Scientist: The target is a DUF4242 domain-containing protein from Mycobacteriaceae: MLTADAPSSCCLAEWYLPDLTDELIDIYVARLVTASAAMRAEGADVHLMLTVAVPGDEVLYGVFDGCDPETVERTCERAGLTPERLSGKVGTRILHASESP

The starting minibinder is: SNAEDRPYNDRRLREIIAILREILERYEARRRTSGEDLRDFRQLIREFEDALRDRARRPLLANQQAVIGEGKIKFRRQ

Modelled complex:
């Protein structure tokens, strides 16, 4: 059974980016917007909805809409920005960046 | 393929608000930021909450971005 009229969930991407300045934020956001548009031109349902930058922690967050985490991951790689963490489920849990070994 | 593009329907707004609140909670729990720095971020959350209640506000939220720190949040067209 399909979900009511709700689209798929949002994805939260998290990047650790050294020396994050306003100029770099603008550059990275522009890359993400361009990559998202290119992915949409190829038929993917991916939209960058919001970015949040925390320069003091050298962190950028991006909220993507409408697609599975694999499509968002490809979008980020196309932008040259591999996320440290990517969550395919939002609204109930924080992004879990805990795992590694 | 999906032909409908509804970036700010009610479900999506609720999800974005939840993400913003989660980011805020991480900052409140991990490091102290001046209340003024977080004031603007809380205002951003309120803008999304207001758009959930009033559909006429939704176009103003398109392509938002925020920068936390130094007491600034900037809304930017993307």
């Amino acid at each position: 059974m399909l979900t009511a009229d709700a689209p798929s969930s949002c994805c939260l991407a998290e990047w650790y980016l050294p020396d994050l300045t306003d100029e770099l934020i603008d550059i990275y956001v522009a890359r993400l917007v361009t990559a998202s548009a290119a992915m949409r031109a190829e038929g993917a349902d991916v939209h960058l909805m919001l970015t949040v930058a925390v320069p003091g922690d050298e962190v950028l967050y991006g909220v993507f809409d409408g697609c599975d985490p694999e499509t968002v991951e490809r979008t980020c790689e196309r932008a040259g920005l591999t996320p440290e963490r990517l969550s395919g489920k939002v609204g109930t849990r924080i992004l879990h960046a805990s795992e590694s070994p | 393929s999906n032909a409908e593009d509804r970036p700010y329907n009610d479900r999506r707004l609720r999800e974005i608000i939840a993400i913003l609140r989660e980011i805020l909670e991480r900052y409140e729990a991990r490091r102290r930021t001046s209340g003024e720095d977080l004031r603007d971020f809380r205002q951003l959350i309120r803008e999304f909450e207001d758009a959930l209640r009033d559909r006429a506000r939704r176009p103003l939220l398109a392509n938002q971005q925020a920068v936390i720190g130094e007491g600034k949040i900037k809304f930017r067209r993307q």

Colleague: All structures and binding effects here come from computed models of the complex, not from measurements.

Scientist: Is the binder with R12P and I68K expected to keep, gain or lose binding?

Colleague: Likely to lose it. In the parent, R12 forms a salt bridge with target D65, and I68 rests against target V52 and V54. The candidate has no reliable placement on the target. Proline may disrupt the binder's first helix, and lysine brings charge to a nonpolar patch, so either could be responsible.

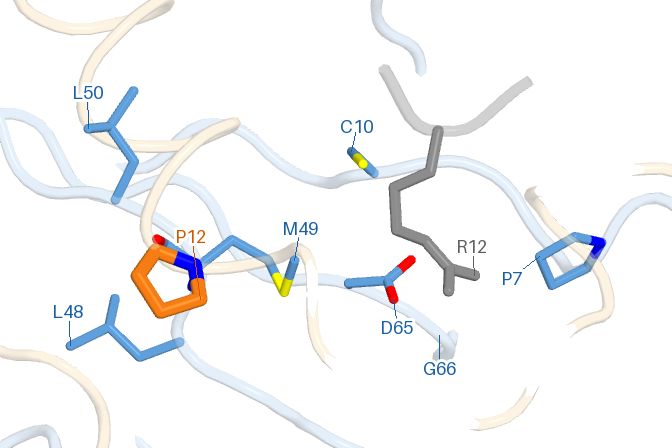
R12P overlaid on the parent's pose, with the old side chain gray, the new one orange and target residues, including M49 and D65, blue. In every panel, a dashed line is a polar contact in that particular model; the text counts only contacts that most of the models share.

Scientist: What are P7V and E22I likely to do to binding?

Colleague: Likely diminish it. Neither binder position holds a steady contact in the parent, and the candidate's placement is uncertain, so the contacts don't explain the loss.

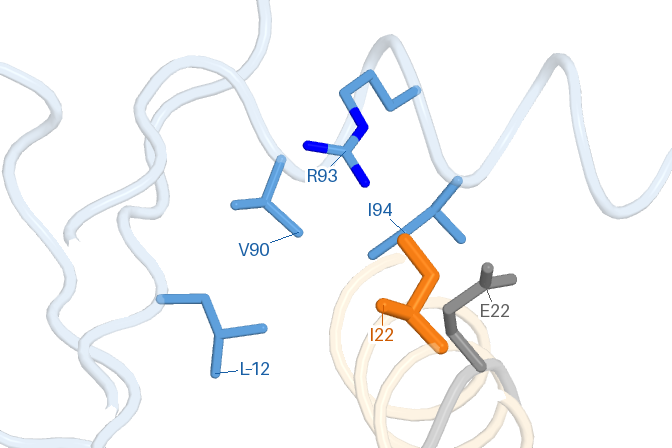
E22I with target L12, V90, R93 and I94.

Scientist: What's the predicted binding outcome of I16M with F41Y?

Colleague: A reduction. The parent's I16 grazes target M49, L50 and V63, while its F41, in the second helix, leans on target V52. No dependable complex emerges for the candidate. A more flexible methionine or tyrosine's added hydroxyl might suit this nonpolar surface poorly.

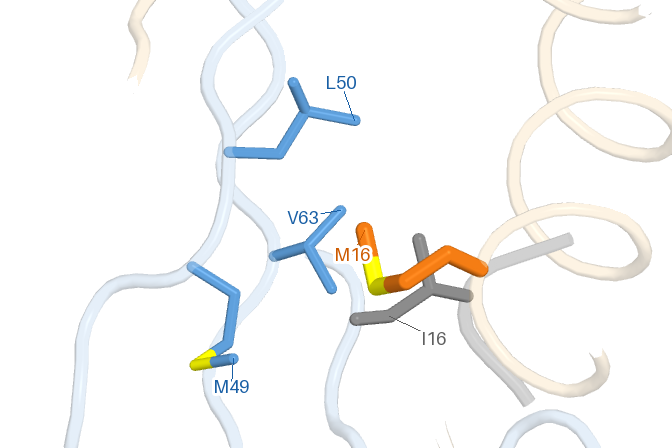
I16M with target M49, L50 and V63.

Scientist: Should the P7M and I16W candidate keep, gain or lose binding?

Colleague: It is predicted to lose binding. Binder P7 lies in a loop without a lasting target contact, and I16 only brushes the target. Tryptophan may be too bulky there, but without a trustworthy model of the complex that remains a guess.

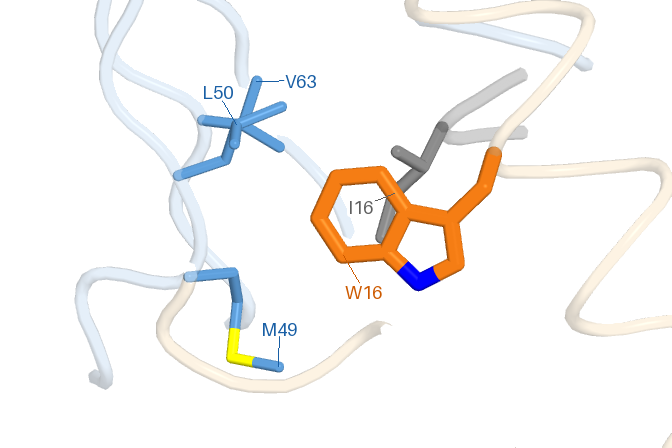
I16W with target M49, L50 and V63.

Scientist: What are R6E and E15L likely to do to binding?

Colleague: Likely nothing, so the parent stays. Binder position 6 makes no steady contact either way. L15 settles against target P7, C10 and G91, where glutamate only skimmed the surface. The binder also shifts, gaining a salt bridge from its K74 to target D26 but losing the hydrogen bond from its R26 to target Y61. These changes may offset each other.

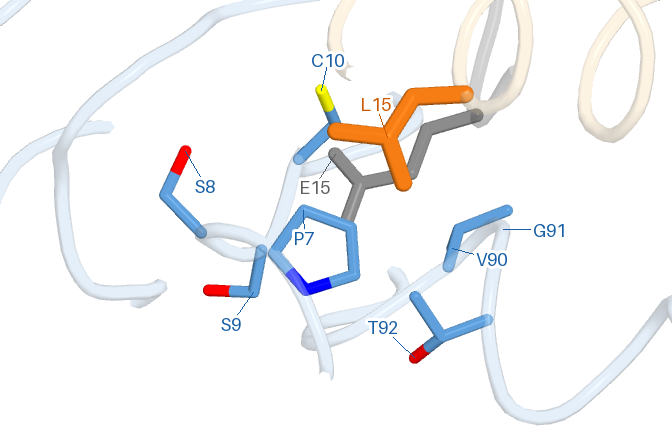
E15L with target residues including P7, C10 and G91.

Scientist: What binding outcome is expected from I19R with A66V?

Colleague: A reduction. In the parent's first helix, I19 nestles among target L12, V63 and V90, an unpromising place for a charge. Binder A66 pairs with target T51 and A53 through backbone hydrogen bonds, which valine could in principle keep. The candidate cannot be placed with confidence, leaving the cause open.

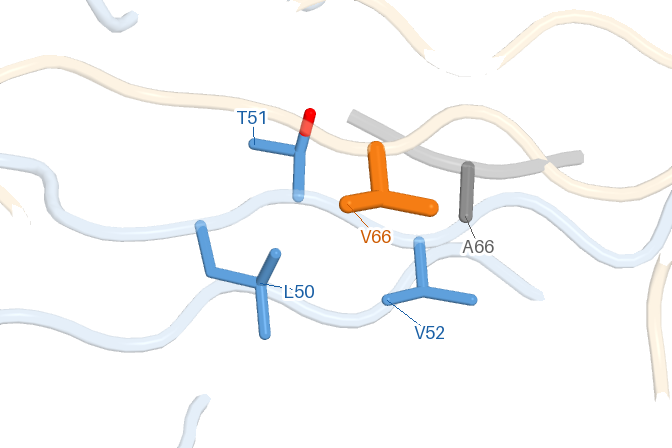
A66V with target L50, T51 and V52.

Scientist: Would I19W with V67L be expected to keep, gain or lose binding?

Colleague: Likely to lose it. Both mutations alter nonpolar contacts: the parent's I19 meets the patch around target V63, and its V67 lies against target A53 and P55. Tryptophan could crowd the first site, or leucine could fit the second less well. The new contacts are too uncertain to tell.

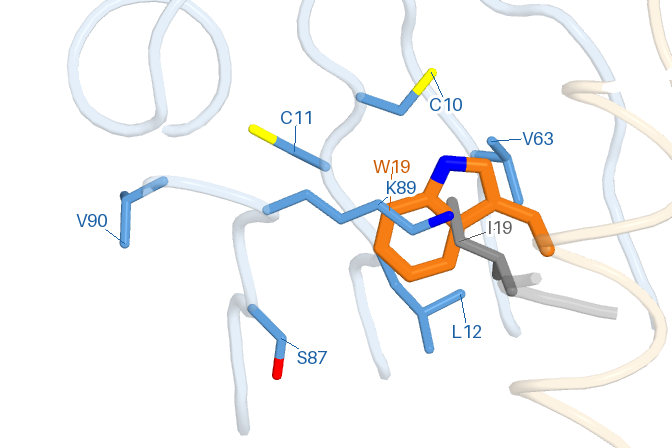
I19W with target residues including L12, V63 and V90.

Scientist: What are F41K and I68V likely to do to binding?

Colleague: Likely diminish it. The parent's F41 and I68 both cover target V52. Replacing the ring with a charged chain and shortening the isoleucine plausibly erodes that cover, though the prediction settles on no clear arrangement.

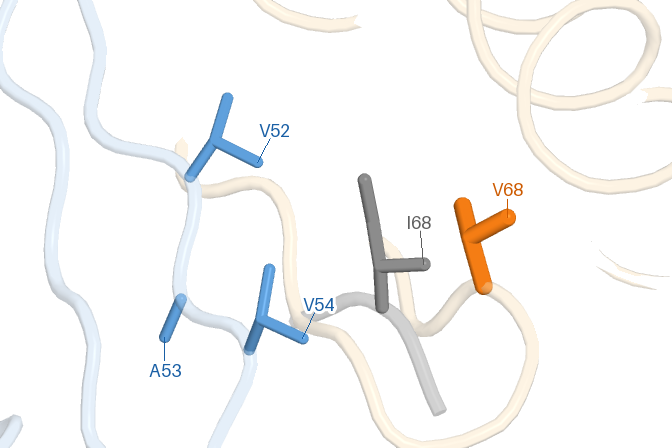
I68V with target V52, A53 and V54.

Scientist: What's the modelled binding outcome of P7E with I19L?

Colleague: A reduction. Leucine is as large and nonpolar as the isoleucine that meets target L12, V63 and V90, so its different branching may matter. But the candidate's position is unresolved, and every candidate replacing binder P7 has fared worse, so losing that loop proline could matter too.

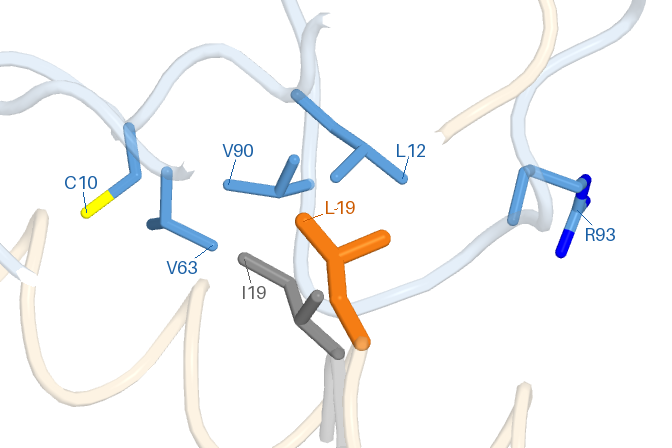
I19L overlaid on the parent's pose, with target residues including L12, V63 and V90.

Scientist: Is the I68E and R76H candidate expected to keep, gain or lose binding?

Colleague: Likely to lose it. Glutamate puts a charge where the parent touches target V52 and V54. In the binder's second strand, R76 forms a salt bridge with target D26, which a shorter, mostly neutral histidine would struggle to keep. Both explanations are inferences, since no convincing complex is predicted.

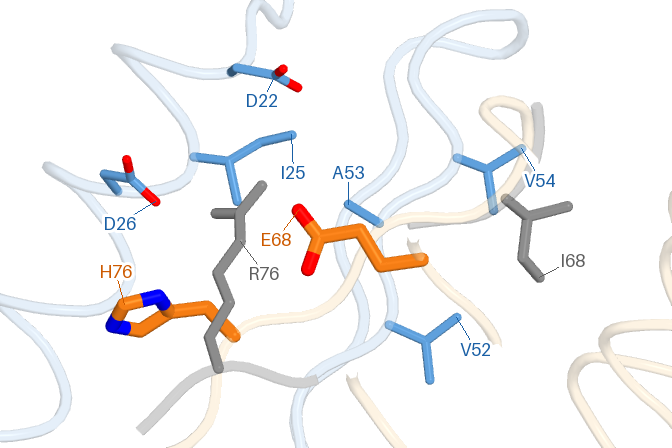
R76H and I68E overlaid on the parent's pose, with target residues including D26, V52 and V54.

Scientist: What are I19A and Q65V likely to do to binding?

Colleague: Likely enhance it greatly. In the binder's first strand, V65 packs against target V29 and T51, which glutamine hardly engaged. Valine favors strands and offers a compact nonpolar surface. Binder A19 keeps only the contact with target V63, and its small size may let the helix resettle.

The binder does shift: its R11 gains a salt bridge with target D65 and its E22 reaches target L12, while its F41 leaves target V52 and its R26 loses the hydrogen bond to target Y61. Neither mutation can take sole credit, and both carry forward in the new parent.

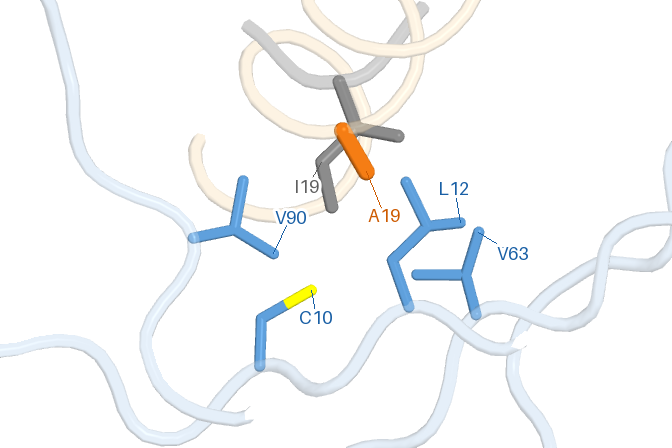
I19A with target C10, L12, V63 and V90.

Scientist: What's the predicted binding outcome of E4Q with D37L?

Colleague: No meaningful shift. Binder Q4 just reaches target V33 and L48, where glutamate had no steady contact. Binder L37 turns a glancing contact with target V54 into packing, but binder I68 loses its own contact with that valine, so one may simply replace the other. Neither mutation is kept.

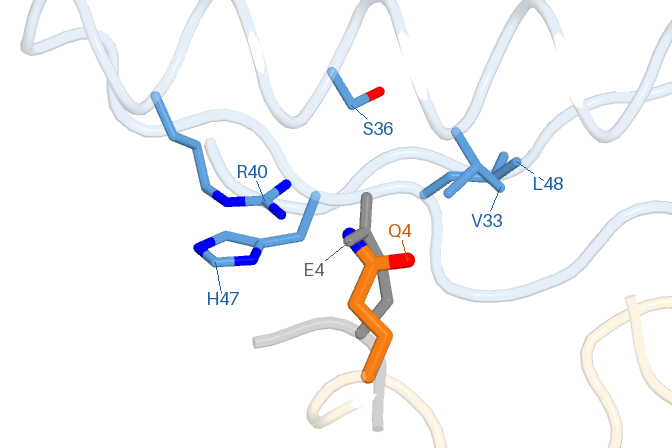
E4Q with target residues including V33 and L48.

Scientist: Should R26N with I68W keep, gain or lose binding?

Colleague: It is likely to lose a great deal. In this parent, R26 forms a salt bridge with target E14, hydrogen-bonds to target S87 and lies along target R85. Asparagine, shorter and neutral, merely grazes target Y61. Binder W68 keeps the backbone bond to target A53 and the contact with V54, but loses V52. Either mutation could contribute, and the parent stays.

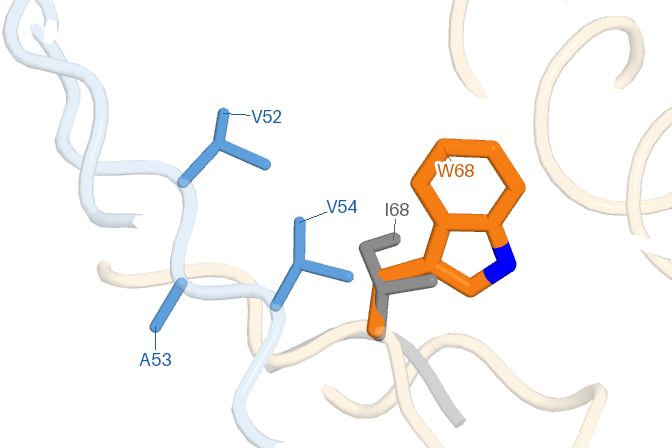
I68W with target V52, A53 and V54.

Scientist: What are R12E and Y27M likely to do to binding?

Colleague: Likely enhance it, though the direct contacts don't explain why. Binder E12 still rests on target M49, but trades a salt bridge with target D65 for a like-charge approach. Binder M27, like the tyrosine, touches the target only lightly. The benefit may be indirect: binder I16 gains packing on target L50 and binder T33 hydrogen-bonds to target D57, although other packing is lost. This candidate becomes the parent.

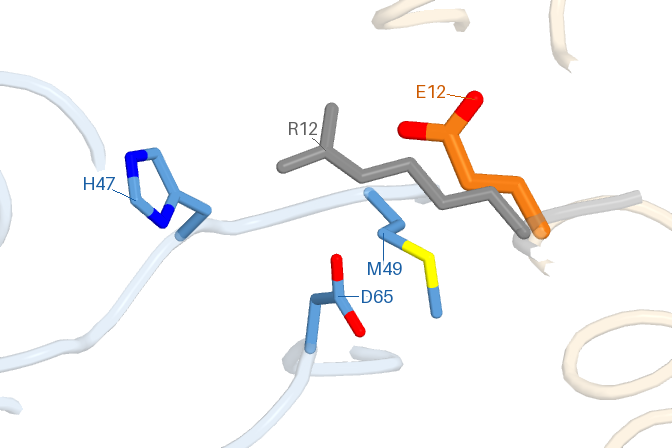
R12E with target H47, M49 and D65.

Scientist: What binding outcome is expected from E15W with V65T?

Colleague: No meaningful shift. Binder W15 spreads over target S9, C10, M49 and D65, and removes a negative charge near that aspartate. Binder T65 keeps valine's contact with target T51 but loses V29. A gain at one site may cancel a loss at the other, and the parent is unchanged.

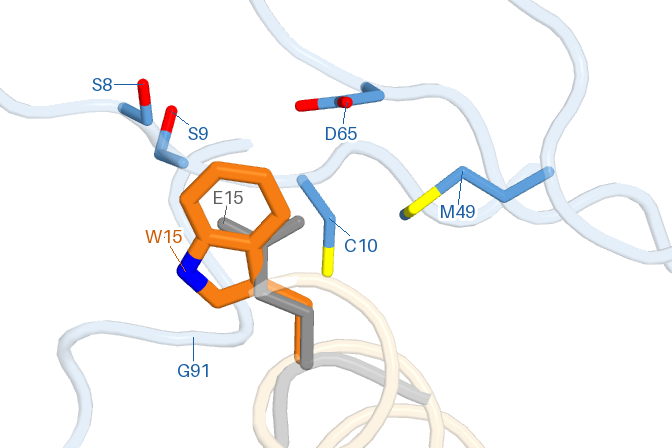
E15W with target residues including S9, C10, M49 and D65.

Scientist: Is the R26I and I68Q candidate expected to keep, gain or lose binding?

Colleague: Likely to lose it by a wide margin. Binder I26 touches target Y61 but cannot reproduce arginine's polar bonds to target E14 and S87. Binder Q68 loses both the packing on target V54 and the backbone bond to A53, suggesting that this end of the strand loosens. The binder shifts, and its Y8 and E12 leave target M49. Neither mutation is kept.

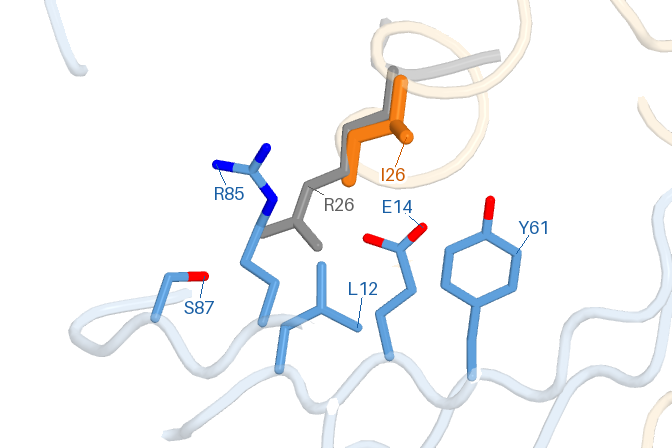
R26I with target L12, E14, Y61, R85 and S87.

Scientist: Which design ranks best overall?

Colleague: The one carrying R12E, I19A, Y27M and Q65V, which has a confidently modelled interface and is predicted to bind far better than the start: SNAEDRPYNDRELREIIAALREILERMEARRRTSGEDLRDFRQLIREFEDALRDRARRPLLANQVAVIGEGKIKFRRQ

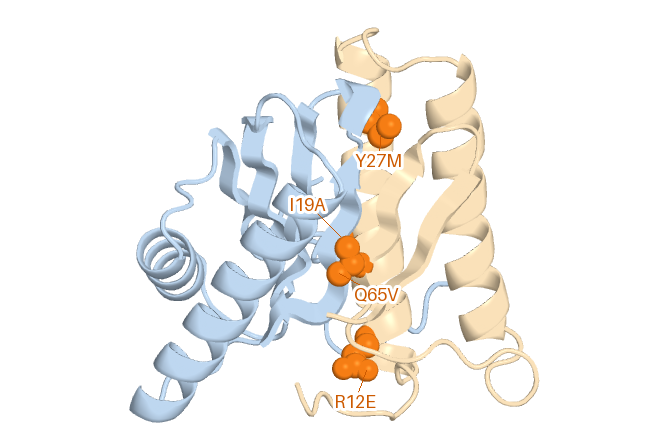
The final complex, with the target pale blue, the binder pale orange and side chains that differ from the start as orange spheres.

Scientist: What does this target want from a binder?

Colleague: The predictions favor a binder strand, positions 64 to 68, that pairs its backbone with target T51 and A53 and carries branched nonpolar side chains. Its V65 covers target V29 and T51, its V67 meets target I25, A53 and P55, and its I68 rests on target V54. From the second helix, binder F41, L44 and F48 cover target V52 and L50.

Along the first helix, they favor nonpolar I16 and I23, a small residue at 19 facing target V63, and long, positive R26 and R30 reaching target E14. Binder K74 and R76 add positive charge opposite target D22 and D26. A salt bridge from binder position 12 appears dispensable, perhaps because binder R11 supplies one to target D65.

They disfavor proline within the first helix, tryptophan at 16, bulky replacements at 19, polar groups at 41, shorter neutral residues at 26, and every replacement tried for I68. Because the mutations come in pairs, each preference for a single position remains an inference.